# Shaping a minibinder against a bacterial HAD family hydrolase

A lone phenylalanine sits in a loop amid an otherwise helical site on this bacterial HAD family hydrolase. Methionines, leucines and valines line the helices nearby, interspersed with charged residues. The binder is a helical minibinder of 80 residues.

Target sequence, possibly a single domain of the enzyme: MSVIQLDIDETLVQAIGVRAIKAFIERQLSLLRVQYLGEKMTQAMQQAGFDHDKEVEEARQEAWQEYKAKYLPQL

Starting binder: SLKRRRRMYAEILSLMDDDDAKEIIELAASAVKSLEKITGIEYSEEEIEELIVEVMDLMLDAAQGNDEEGAEIIASLLTQ

All structures and changes in binding described here are computed predictions, not measurements.

At the start, the binder's first helix lies against the target's F50, M41 and M45. Its second helix meets target L37, its third covers target M41 and G38, and its fourth reaches target L31. Each variant is built from the best design so far and compared with it.

## D to Y at position 20

This mutation in the binder's second helix leaves predicted binding unchanged. The aspartate forms a salt bridge with target K40, whereas the tyrosine lies against K40 and Y36 and hydrogen-bonds to Y36. One set of interactions seems to offset the other, and D20 stays.

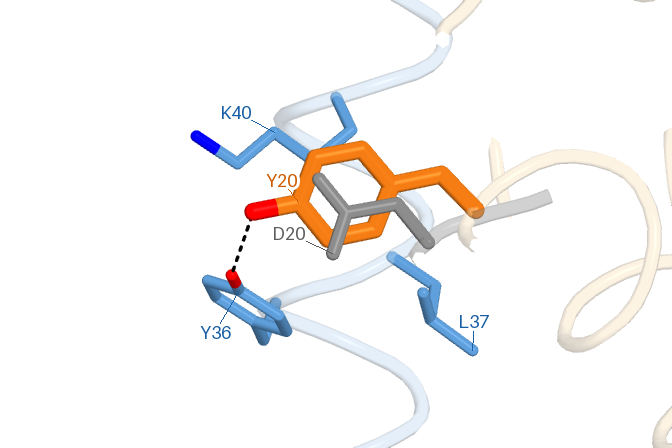
D to Y at binder position 20, with the old side chain gray, the new one orange, and target Y36, L37 and K40 blue. Only one of the repeated predictions is pictured each time, with dashes for its possible hydrogen bonds; some don't hold up in repeat predictions, and the text doesn't count them.

## I to V at position 48 and E to M at position 72

The variant ranks about the same. In the binder's third helix, the shorter valine loses the isoleucine's contact with target L75. In the fourth, the glutamate rests against target L31, while the methionine only grazes L31 and Q28. The binder also shifts on the target, and neither mutation is kept.

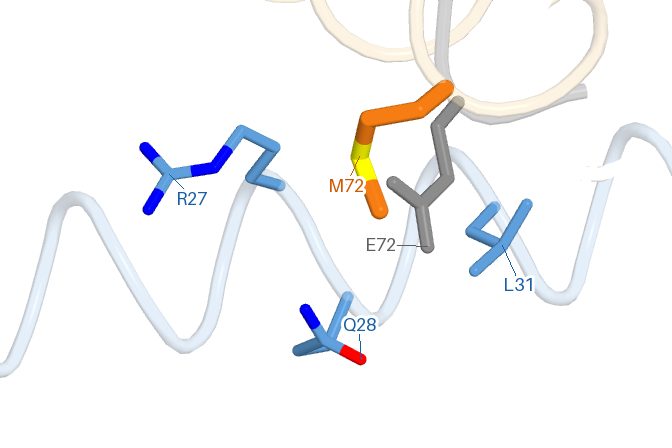
E to M at binder position 72 near target R27, Q28 and L31, with the old binder laid onto the new pose.

## A to Y at position 62

Predicted binding is improved. The alanine, in the binder's third helix, makes no lasting contact, but the tyrosine reaches target L31 and Q35. Its ring plausibly covers nonpolar surface that a methyl group cannot reach. Binder M59 also gains contact with target V34, while binder L27 and I74 lose it. This variant becomes the best design so far.

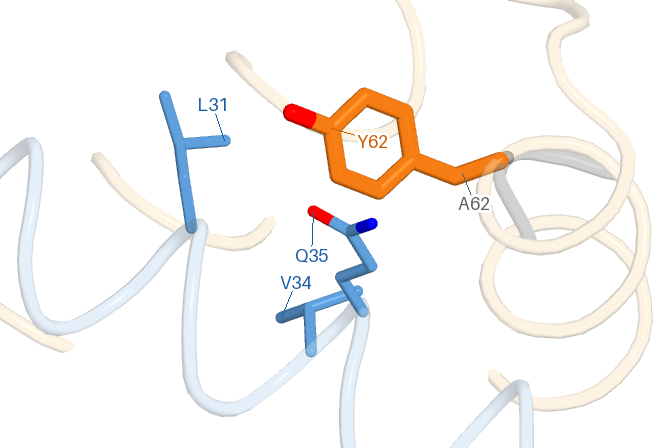
A to Y at binder position 62 beside target L31, V34 and Q35, with the old binder laid onto the new pose.

## M to Y at position 16 and E to R at position 72

This pair ranks worse, and the binder can no longer be placed reliably. Binder M16, in a loop, had fitted against target K40, M41 and A44, and binder E72 against target L31. A rigid ring may fit poorly where a flexible methionine lay, but the charge reversal could also contribute. Both mutations are dropped.

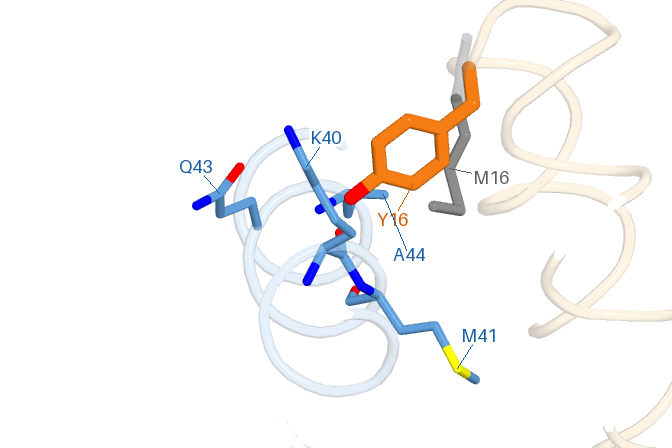
M to Y at binder position 16 near target K40, M41, Q43 and A44, with the variant laid onto the earlier design's pose.

## E to Q at position 11

Removing this charge from the binder's first helix makes no clear difference to predicted binding. Glutamine lies against target F50 as glutamate does, although binder M8 loses contact with target M45. The contact with the ring probably relies on the carbon stem that both side chains share. E11 is retained.

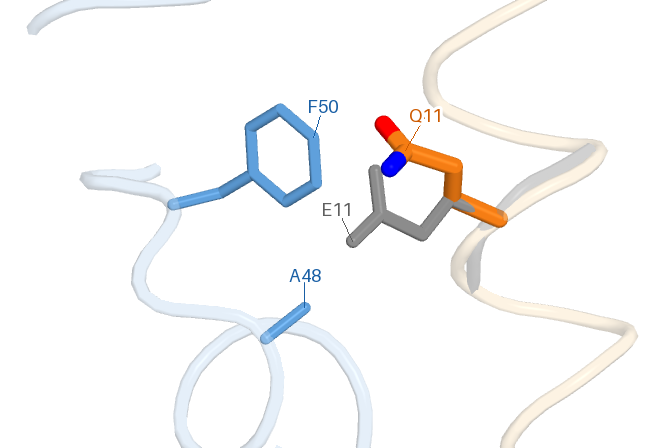
E to Q at binder position 11 beside target A48 and F50.

## I to V at position 12

The smaller side chain ranks level with the larger. Isoleucine, in the binder's first helix, touches target M45, and valine touches both M45 and F50. Either branched hydrophobic residue appears to suit this nonpolar patch, so I12 remains.

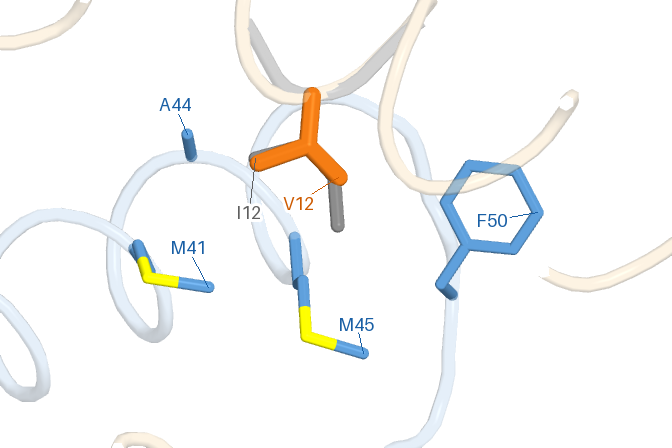
I to V at binder position 12 among target M41, A44, M45 and F50.

## A to Y at position 71

Here predicted binding is reduced. The alanine in the binder's fourth helix only brushes target L31, and the tyrosine presses against it. However, binder Y62 loses its own contact with L31, and binder D20 parts from target K40. The two tyrosines may compete for one leucine, so that the new contact displaces a useful one. The variant is set aside.

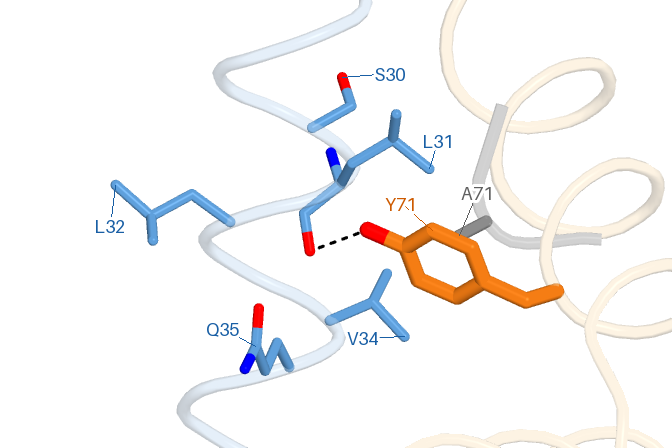
A to Y at binder position 71 near target S30, L31, L32, V34 and Q35.

## I to K at position 48 and Y to A at position 62

The variant ranks worse. In the current pose, neither isoleucine nor lysine at binder position 48 holds a contact with the target. Alanine at 62 gives up target L31 and Q35, and binder M59 loses target V34. Since this undoes a mutation that helped on its own, the missing ring is the likely cause, though the lysine may add to it. I48 and Y62 stay.

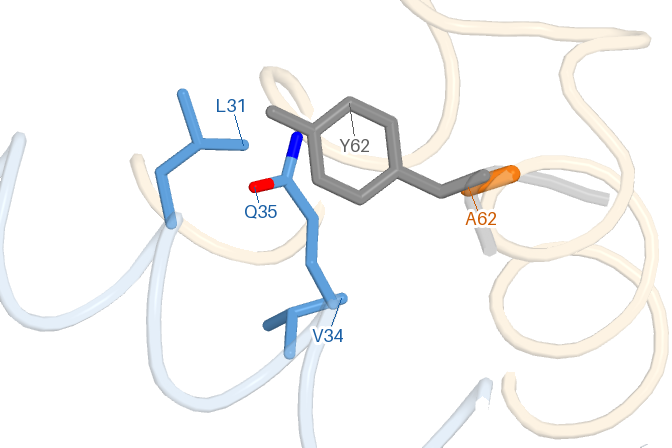
Y to A at binder position 62 beside target L31, V34 and Q35.

## M to Y at position 8 and I to Y at position 24

Predicted binding is reduced, and no dependable pose emerges. Binder M8 had nestled against target M45, F50 and E55, and binder I24 against target L37 and M41. Both lie at the hydrophobic heart of the interface, where a bulky ring with a polar tip may not fit. Their effects cannot be separated, and neither is kept.

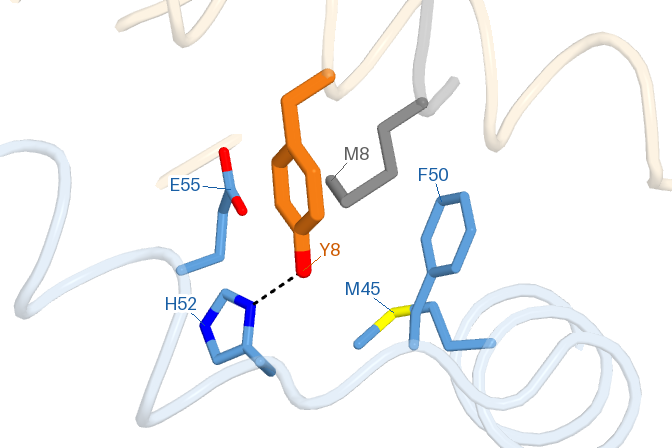
M to Y at binder position 8 among target M45, F50, H52 and E55.

## M to K at position 59 and Y to I at position 62

This variant ranks far worse, with the binder's placement left uncertain. Binder M59 had covered target V34, L37 and M41, so a lysine there would probably bury a charge against nonpolar side chains. Isoleucine at 62 may also fall short of target L31 and Q35. Either mutation or both could be responsible, and both are discarded.

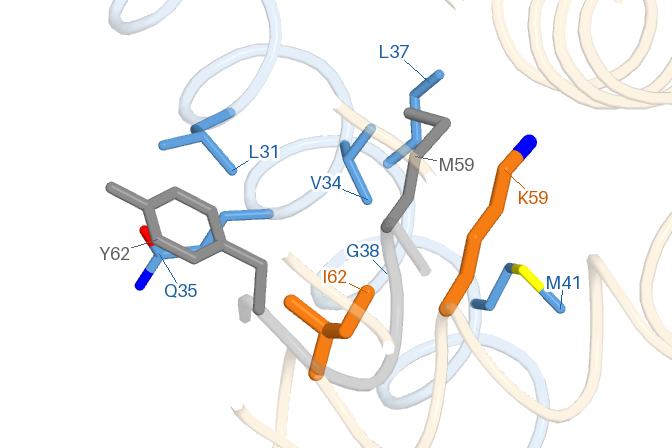
M to K at binder position 59 and Y to I at 62, near target L31, V34, Q35, L37, G38 and M41.

## L to I at position 27 and A to I at position 75

Together these leave predicted binding about where it was. Binder position 27 gives up target R33 and only skims L37, while position 75 adds target S30 to its contacts with R27 and L31. Elsewhere, binder I12 gains target M41 as binder M59 loses it, and the salt bridge from binder D20 disappears. Gains and losses seem to balance, so the pair is not adopted.

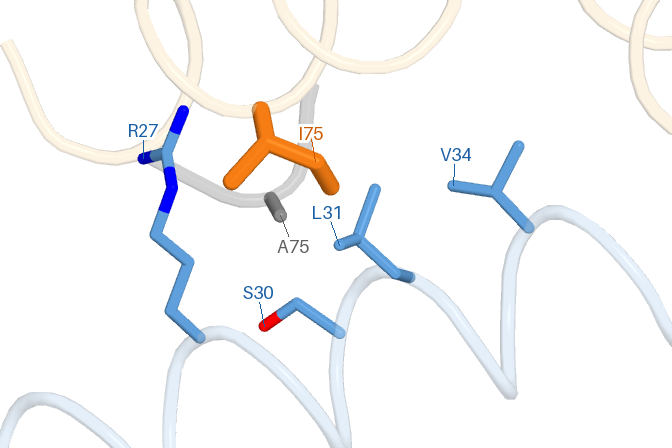
A to I at binder position 75 beside target R27, S30, L31 and V34.

## E to K at position 72

The charge reversal ranks much the same. Lysine makes only glancing contact with target L31, where glutamate rests more fully. Charge seems to matter little here, which hints that the tyrosine at binder position 16 was the greater problem in the earlier pair with arginine. E72 stays.

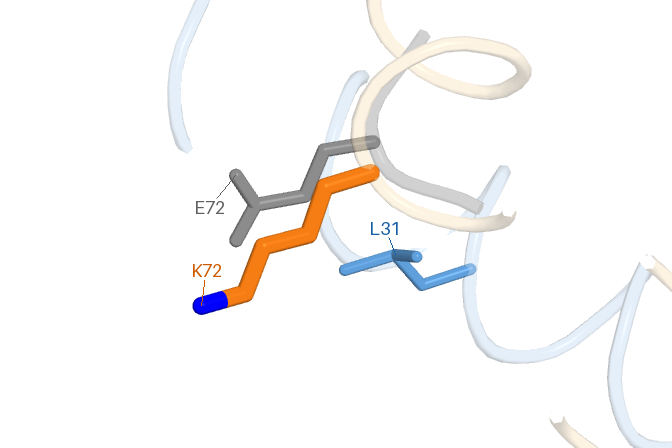
E to K at binder position 72 next to target L31.

## R to L at position 5

The variant ranks better. The arginine, early in the binder's first helix, has no persistent partner on the target. Leucine settles against target V56, A59 and E55, where a compact hydrophobic side chain plausibly suits the exposed carbon surface. Binder R4 also gains contact with target E62, and binder D57 hydrogen-bonds to target H52. With L5 joining Y62, this is now the best design so far.

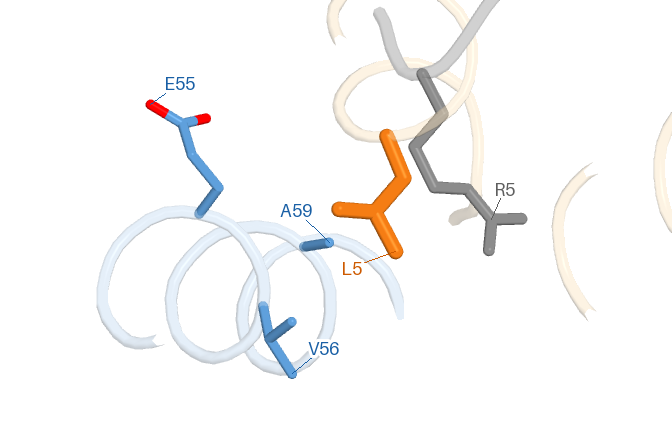
R to L at binder position 5 against target E55, V56 and A59.

## N to K at position 66

Predicted binding is essentially unchanged. The asparagine, in a binder loop, does not engage the target, whereas lysine forms a salt bridge with target D53. Such a pair may gain little over the interactions each charge already has with water. The mutation is not carried forward.

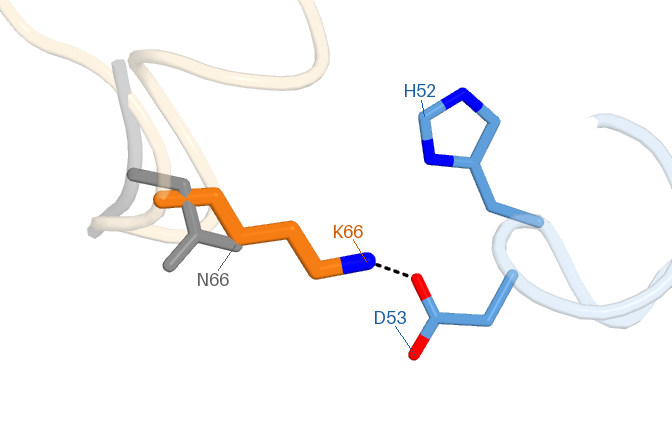
N to K at binder position 66 near target H52 and D53.

## I to V at position 24 and L to V at position 60

With both mutations, predicted binding is improved. Each valine keeps its predecessor's partners: target L37 and M41 for binder position 24, and target M41, M45 and H52 for position 60. Binder M8 and Y9 gain contact with target M45, and binder Q64 hydrogen-bonds to target H52, although the salt bridge between binder D20 and target K40 is lost.

Smaller side chains may let the helices seat more snugly, but neither valine is tested alone, so the credit belongs to the pair. Both are carried into the best design so far.

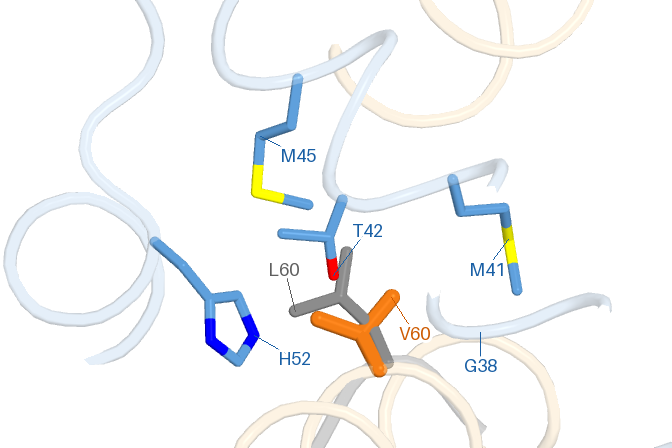
L to V at binder position 60 among target G38, M41, T42, M45 and H52.

## K to A at position 3

This variant ranks on a par with the best design so far. The lysine, in the binder's first helix, has only marginal contact with target E66, and alanine does not engage the target. There is apparently little to lose, and K3 stays.

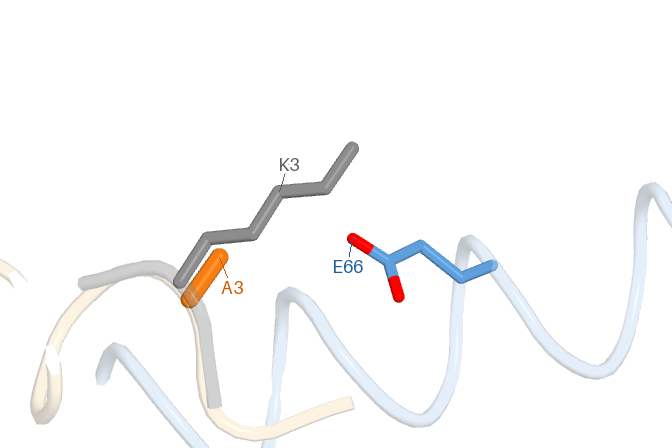
K to A at binder position 3 near target E66.

## The resulting design

The best design overall combines R to L at position 5, I to V at 24, L to V at 60 and A to Y at 62. It ranks far better than the starting binder, and its interface is predicted with confidence.

Final binder: SLKRLRRMYAEILSLMDDDDAKEVIELAASAVKSLEKITGIEYSEEEIEELIVEVMDLMVDYAQGNDEEGAEIIASLLTQ

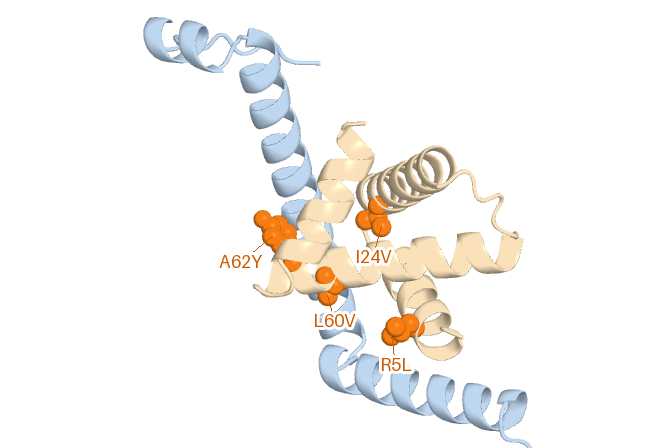
The final complex, with the target pale blue, the binder pale orange, and side chains that differ from the start shown as orange spheres.

## What this target wants from a binder

The predictions favor close hydrophobic cover over target L37, M41, M45 and F50, supplied chiefly by binder M8, Y9, I12, M16, V24, M56, M59 and V60. Modest size suits this center: valine is tolerated at position 12, and valines at 24 and 60 are favored together.

On the flanks, they favor leucine at binder position 5 against target V56 and A59, and tyrosine at 62 against target L31, V34 and Q35. Polar contacts complete the modelled interface, with binder R4 pairing with target E55, E58 and E62, and binder D57 and Q64 hydrogen-bonding to target H52. Changing the charge at binder positions 3, 11, 20, 66 or 72 alone has little predicted effect.

The predictions argue against removing Y62 or adding a rival tyrosine at binder position 71. They also caution against tyrosine at 8, 16 or 24 and lysine at 59, although each of these is tested only alongside another mutation.